# Mutating a nanobody against a DUF86 domain-containing protein

The target is a DUF86 domain-containing protein, or possibly one domain of it: MSRSTPELLSEALVHLELASSYAGVDDLDQLVIDAICMRLSAGIEVLARLDPNARSRLFGGNWQFMWGMRNRIAHGYLMVDSDIVQQTIETDLPDIVRAVKRELSGV

The starting nanobody, numbered sequentially along its chain: QLQLVESGGGLVQAGGSLRLSCTASGSTYIMGWFRQGPGKEREFVASIITSSGYTYYVDSVKGRFTISRDNAKNTLYLQMNSLKSEDTAVYYCAAASGLLLTSFNHWGKGTRVTVSS

Here is the predicted structure of the unmutated complex.
Amino acid sequence: MSRSTPELLSEALVHLELASSYAGVDDLDQLVIDAICMRLSAGIEVLARLDPNARSRLFGGNWQFMWGMRNRIAHGYLMVDSDIVQQTIETDLPDIVRAVKRELSGV
Amino acid sequence: QLQLVESGGGLVQAGGSLRLSCTASGSTYIMGWFRQGPGKEREFVASIITSSGYTYYVDSVKGRFTISRDNAKNTLYLQMNSLKSEDTAVYYCAAASGLLLTSFNHWGKGTRVTVSS
Repeated sequence: MSRSTPELLSEALVHLELASSYAGVDDLDQLVIDAICMRLSAGIEVLARLDPNARSRLFGGNWQFMWGMRNRIAHGYLMVDSDIVQQTIETDLPDIVRAVKRELSGV
Repeated sequence: QLQLVESGGGLVQAGGSLRLSCTASGSTYIMGWFRQGPGKEREFVASIITSSGYTYYVDSVKGRFTISRDNAKNTLYLQMNSLKSEDTAVYYCAAASGLLLTSFNHWGKGTRVTVSS
């Protein structure tokens, strides 16, 4: 049986909030950066399993860029630049988490 | 206040080439090009991460368009080759504080590109 939209959103949120929590440490060494990138990639991959209409409603044009972020991680681009990883957590991730949480409370 | 000034737009025949430029007045993390064709919504074309130089393109322009940056001049370029009529649009330079579409928060006024048959 396929997982429901609330189940997928809840699973993605676990990964995304772990990524945010890991970024709270004082020194983002390579182990922490790898862990953050793994959680970001995992969360986005779960969101990719949403029905395309639900995904478009939640993220609109941002989805293309979220999937681009996952691809940059897979090719190692973000893992070598801690400033970009930190910028992603500070600037992008709150908006993604907020959208997921808003959908969960409305379902 | 960050200002972005585009130039290089014009009229060109199908199959031709054109290079757009965008000069930024300050520091940027991510710069990109967007375009808006007649009666269409503005769409993403290409972006570059300033520090690493990594690029990303929409599929419809891959192999034809090249985004690049001259750090010494603080200038973004878009080299457009093999132009098609569907590339006709106002092209906008943009800068972002993050990787998402909604993180593009500084925009130029645009430069018009017309591709005639």

Every structure and change in binding described here is a computer model's best guess, plausible but not measured.

1. The nanobody's A96, near the start of its CDR3 loop, makes no lasting contact with the target. What does A96G do? Result: The mutant is expected to be a much stronger binder and becomes the current lead. Glycine makes no lasting contact either, but the nanobody's F34 now meets target F65, and its Y56 meets target R72. Losing the methyl group may let the nanobody settle more snugly.

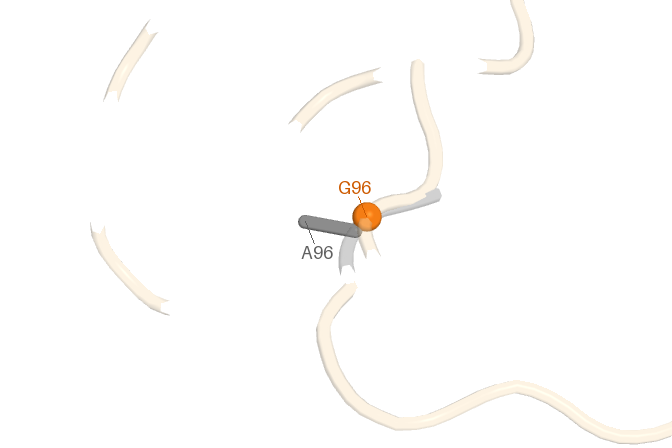
A96G, with the old side chain in gray and the new residue in orange; target residues, blue in close-ups, are too distant to appear. In every panel, a dashed line is a polar contact in that particular model; some don't hold up in repeat predictions, and the text doesn't count them.

2. In CDR2, S51 only grazes target D81 and I84. How does S51V fare? Result: Predicted binding is essentially unchanged, so serine stays. Valine finds no steady partner, which suggests that little is lost or gained.

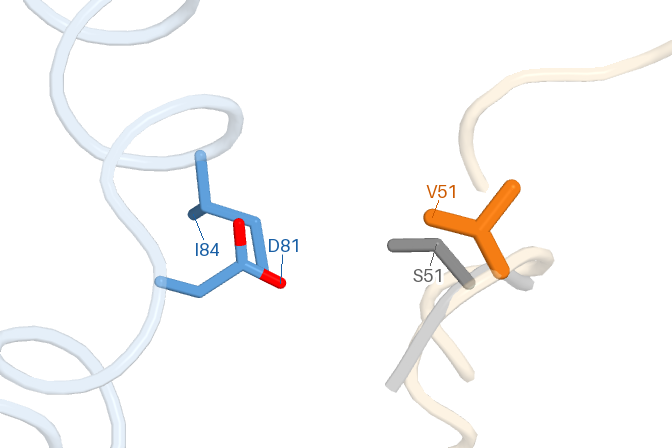
S51V beside target D81 and I84.

3. CDR3's L100 nestles among target N62, F65, M66, D92 and I96, and its backbone hydrogen-bonds to D92. What happens with L100H? Result: The mutation is predicted to diminish binding sharply and is dropped. No reliable binding geometry emerges. Histidine's polar ring probably suits this largely oily pocket poorly.

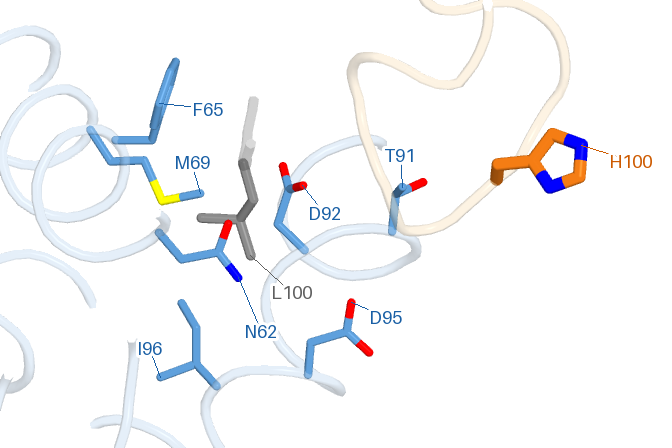
L100H overlaid on the current lead's pose, among target N62, F65, M69, D92 and I96.

4. Next door, L101 rests against target G61, N62 and F65, with a backbone hydrogen bond to N62. What about L101S? Result: A far weaker binder is expected, and leucine stays. The model cannot place this mutant with confidence. Serine is likely too small and polar to cover that stretch of target helix.

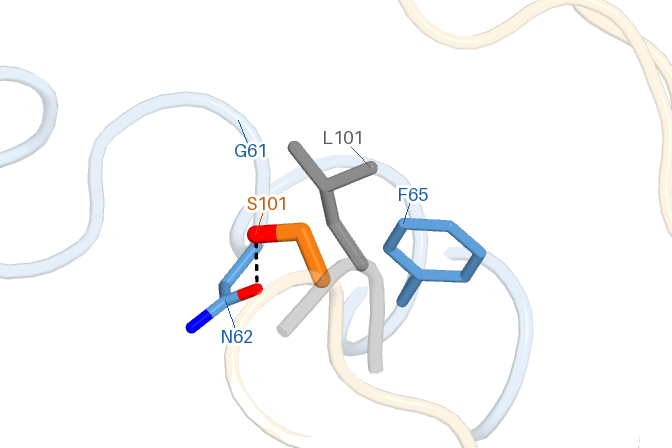
L101S with target G61, N62 and F65.

5. L100F/T102S changes both the pocket leucine and the nanobody's T102, which touches and hydrogen-bonds to target N62. What does the pair do? Result: It is predicted to diminish binding greatly and is discarded. F100 keeps leucine's partners and adds target D95, while S102 lets go of N62 and only brushes D95. The contacts gained with A96G also vanish. Crowding by the ring, the lost hydrogen bonds or both could be responsible.

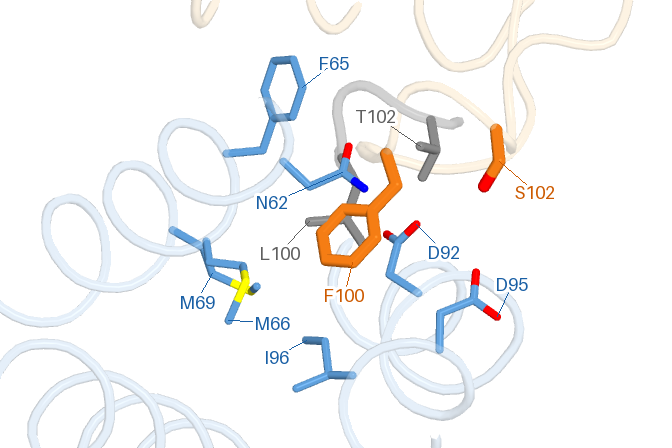
L100F/T102S among target N62, F65, M66, D92, D95 and I96.

6. L101G removes the side chain that lies against target G61, N62 and F65. How does binding respond? Result: The mutant is expected to be a much weaker binder and is set aside. It has no dependable pose, consistent with a need for leucine's nonpolar surface here, though a floppier loop may contribute.

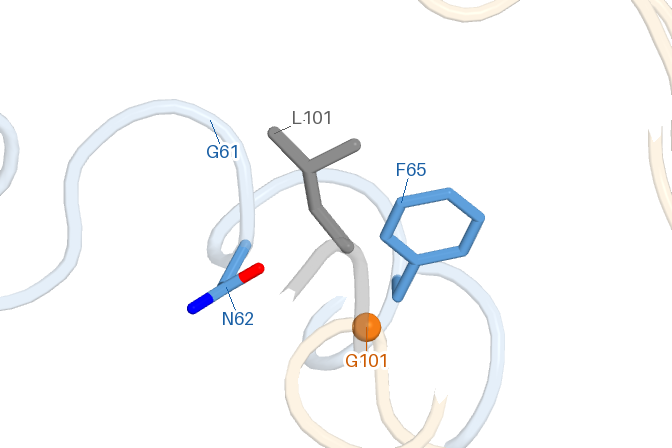
L101G facing target G61, N62 and F65.

7. Back in CDR2, T50 has no regular partner, and S51 skims target D81 and I84. What comes of T50W/S51K? Result: The pair is predicted to boost binding and joins the current lead. K51 forms a salt bridge with target D83, while W50 makes no lasting contact. The nanobody's S47 and Y56 gain hydrogen bonds to target R72 and N71, respectively, and its F104 eases off target F65. Charge pairing is a plausible explanation, but neither mutation is tested alone.

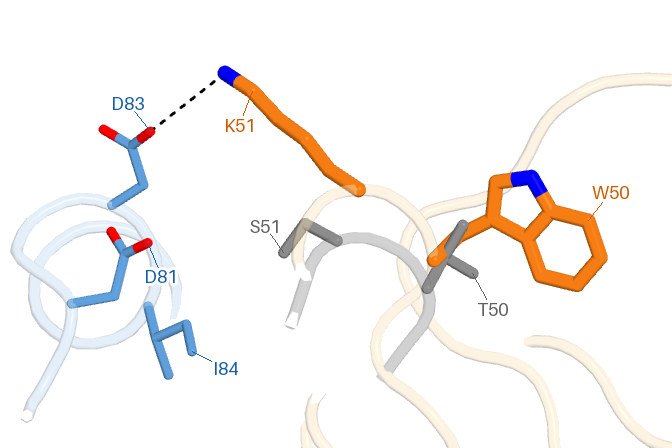
T50W/S51K near target D81, D83 and I84.

8. CDR1's Y29 leans on target Q87. What is the effect of Y29P? Result: A much weaker binder is expected, so tyrosine remains. Proline still touches Q87, and nanobody S52 gains a hydrogen bond to target D81, but those from S47 and Y56 disappear. Replacing a broad aromatic ring with rigid proline may shift how the nanobody sits.

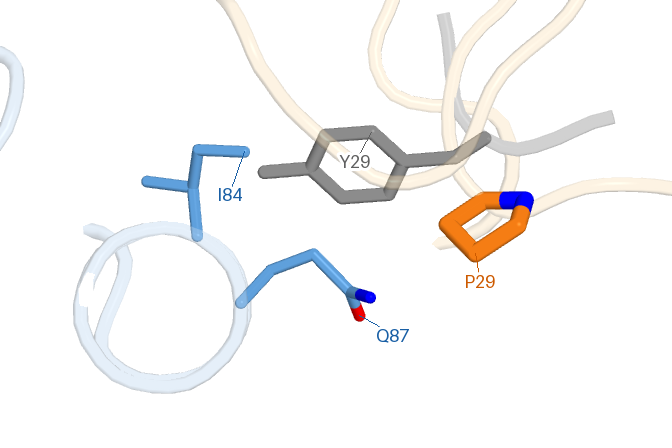
Y29P next to target I84 and Q87.

9. Late in CDR3, F104 now makes only glancing contact with target F65. Does the hydroxyl added by F104Y matter? Result: The mutation is predicted to boost binding and is carried forward. Tyrosine touches F65 just as lightly, so the contacts do not explain the gain.

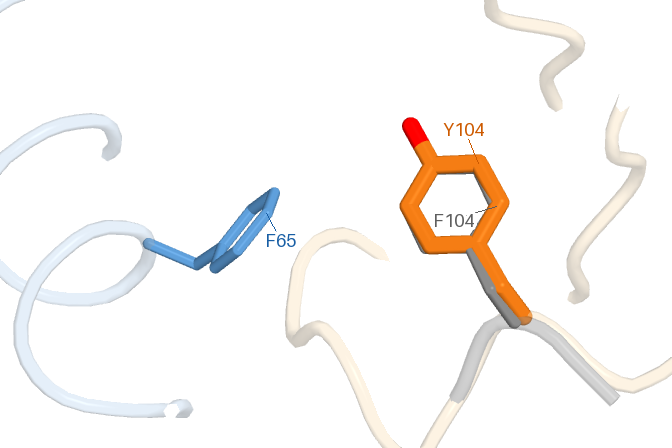
F104Y beside target F65.

10. The nanobody's Y29 contacts target Q87, and its L100 fills the pocket, which now includes target M69. What does Y29Q/L100R bring? Result: This mutant is expected to be a far weaker binder and is rejected. No convincing complex forms in the model. Burying arginine's charge is a likely cost, even near target D92, but losing the ring at 29 could matter too.

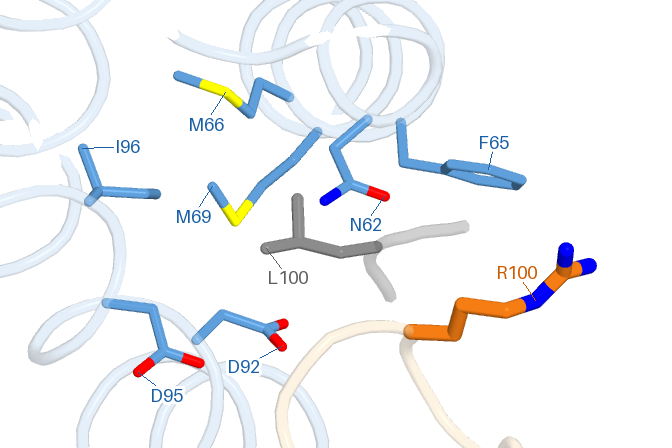
L100R, one mutation of the pair, among target N62, F65, M66, M69, D92 and I96.

11. The nanobody's L101 holds target N62 through both side chain and backbone. How does L101P do? Result: It is predicted to diminish binding steeply and is not kept. Proline touches target N62 and F65 but loses G61 and the backbone hydrogen bond, plausibly because it lacks an amide hydrogen. Nanobody S97 gains a bond to target T91, while F34, S47 and Y56 lose contacts.

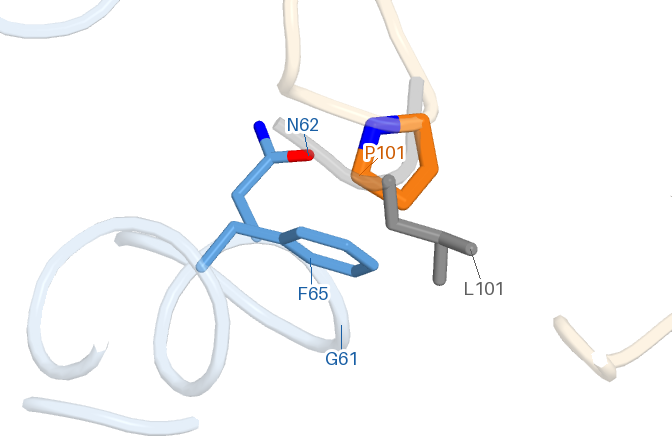
L101P against target G61, N62 and F65.

12. Y29E/L101I puts an acid in place of the ring on target Q87 and reshapes the side chain on target G61, N62 and F65. What follows? Result: The expectation is a much weaker binder, and the current lead stands. The pose is too uncertain to read contacts from, and this pair alone cannot separate the two effects.

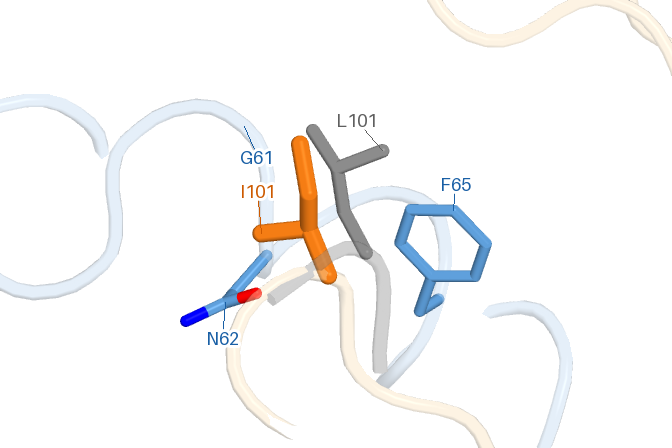
The L101I half of the pair, with target G61, N62 and F65.

13. CDR3's S97 hydrogen-bonds to target Q87 through its backbone. What does S97A change? Result: The mutant is expected to bind about equally well, and serine is retained. Alanine makes the same bond, so the hydroxyl seems dispensable.

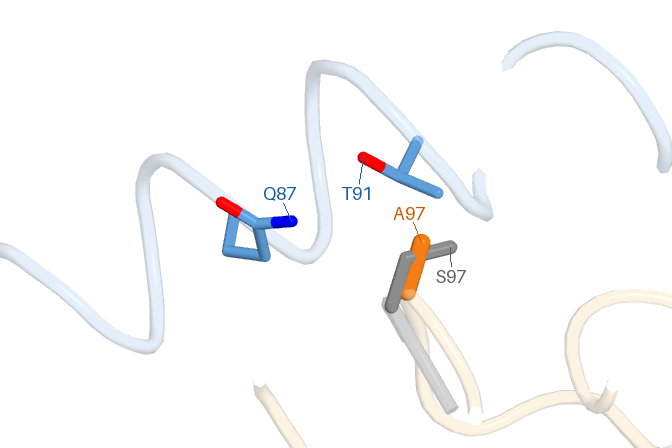
S97A near target Q87 and T91.

14. Y29S trades the ring resting on target Q87 for a short polar side chain. How does that play out? Result: The mutation is predicted to diminish binding greatly and is left behind. Serine hydrogen-bonds to Q87, but nanobody S97 loses its own bond there, and other CDR3 contacts rearrange. A polar link apparently cannot replace the ring's broad surface.

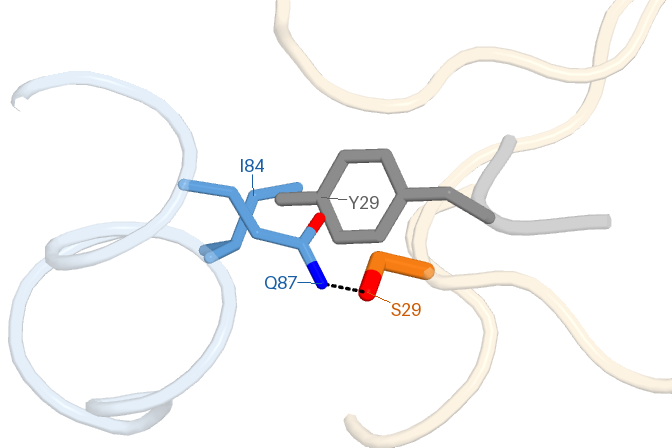
Y29S with target I84 and Q87.

15. CDR2's Y54 lies against target R72, while CDR3's Y104 brushes target F65. Where does Y54N/Y104F land? Result: It is expected to be a weaker binder, so both tyrosines stay. N54 hydrogen-bonds to the backbone of target Y77, while nanobody Y56 loses target N71 and L100 loses target M69. Undoing the favorable F104Y may explain the decline, leaving the effect of Y54N unclear.

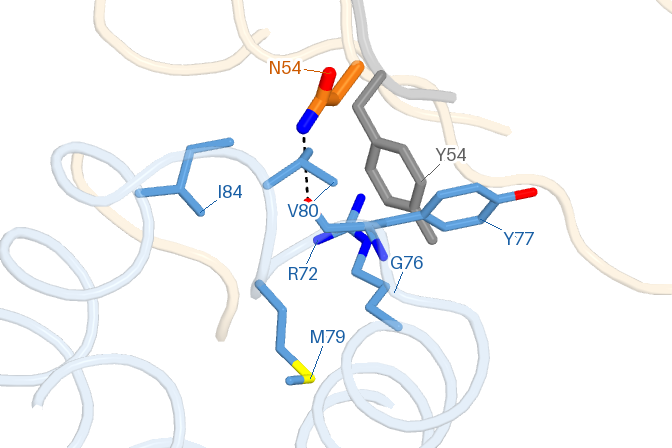
The Y54N mutation near target R72, G76, Y77, M79, V80 and I84.

16. CDR3's S103 hydrogen-bonds to target D92. What happens with S103F? Result: The swap is predicted to diminish binding sharply and is dropped. Phenylalanine reaches target T91 and D95, but the D92 bond goes, along with the nanobody's S47 and Y56 hydrogen bonds. A small hydroxyl probably suits this acidic spot better than a bulky ring.

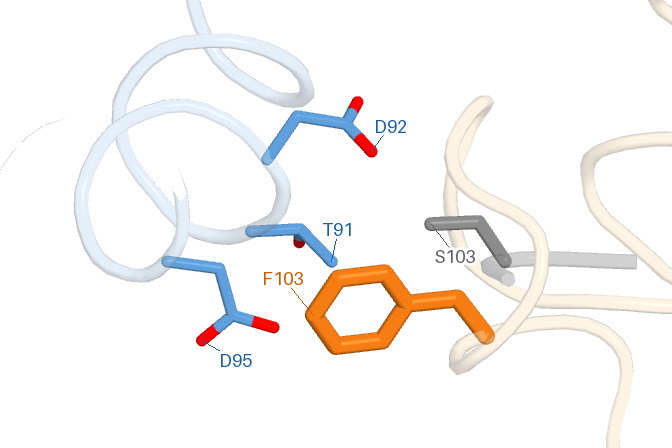
S103F beside target T91, D92 and D95.

17. In CDR1, Y29 sits on target Q87 and I30 lightly touches target R72. What about Y29F/I30N? Result: Predicted binding holds about level, and the current lead is unchanged. F29 contacts target I84 and Q87, N30 has no steady partner, and nanobody K51 adds a salt bridge to target D81. The ring at 29 seems to matter more than its hydroxyl, although the mutations could offset each other.

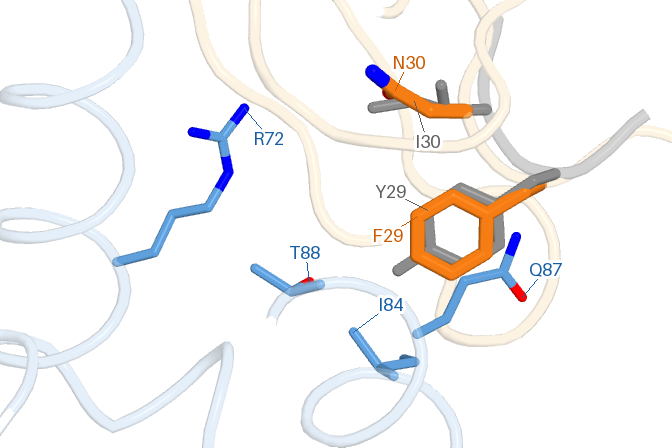
Y29F/I30N with target R72, I84, Q87 and T88.

18. L101I, this time alone, moves a branch in the side chain covering target G61, N62 and F65. What is its effect? Result: A far weaker binder is expected, and leucine is kept. Isoleucine retains G61 and the backbone bond but no longer fits against N62 or F65, suggesting that shape counts as well as oiliness. This mutation could suffice to explain mutant 12.

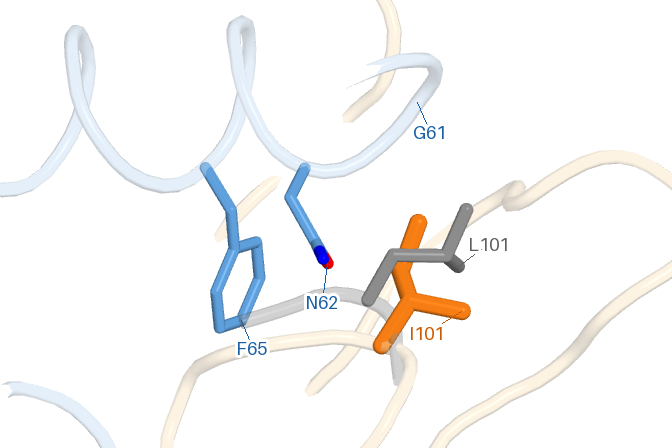
L101I alongside target G61, N62 and F65.

19. CDR3's L99 presses against target M69 and R72, with a backbone hydrogen bond to target D92. How does L99R fare? Result: It is predicted to diminish binding severely and is not adopted. The model finds no trustworthy placement. Arginine probably spoils a nonpolar contact while bringing positive charge close to target R72.

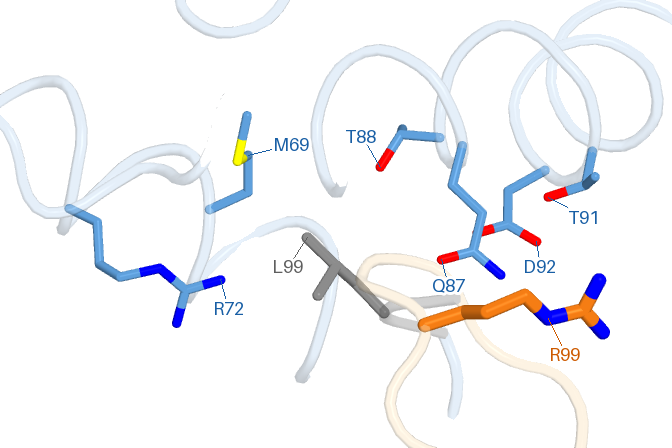
L99R among target M69, R72, Q87, T88, T91 and D92.

The best design carries T50W/S51K/A96G/F104Y, has a confidently modelled interface and is expected to be a much stronger binder than the starting nanobody: QLQLVESGGGLVQAGGSLRLSCTASGSTYIMGWFRQGPGKEREFVASIIWKSGYTYYVDSVKGRFTISRDNAKNTLYLQMNSLKSEDTAVYYCAAGSGLLLTSYNHWGKGTRVTVSS

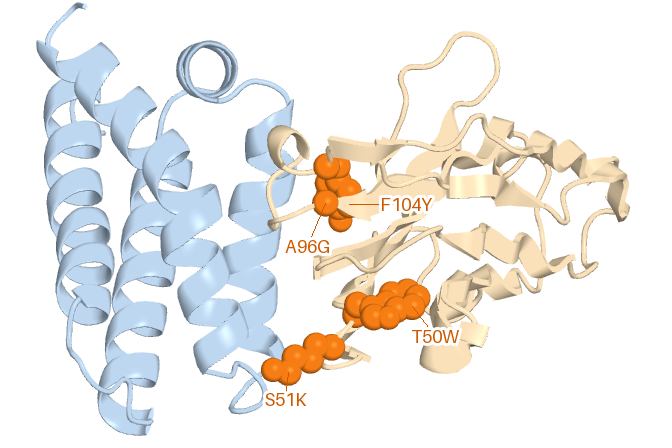
The final complex, with the target in pale blue, the nanobody in pale orange and T50W/S51K/A96G/F104Y marked by orange spheres.

What does this target want from a binder? The predictions favor a run of CDR3 leucines against its helices: L99 on target M69 and R72, L100 in the pocket lined by target F65, M66, M69 and I96, and L101 over target G61, N62 and F65. Small hydroxyl-bearing residues support them, with T102 bonding to target N62 and S103 to target D92.

Around that core, the predictions favor an aromatic ring at nanobody position 29, glycine at 96, tyrosine at 104, and W50 together with K51, whose charge meets target D83. They argue against charged or polar replacements for the leucines, even a subtle reshaping of L101, a bulky nonpolar residue at 103, and losing the ring at 29.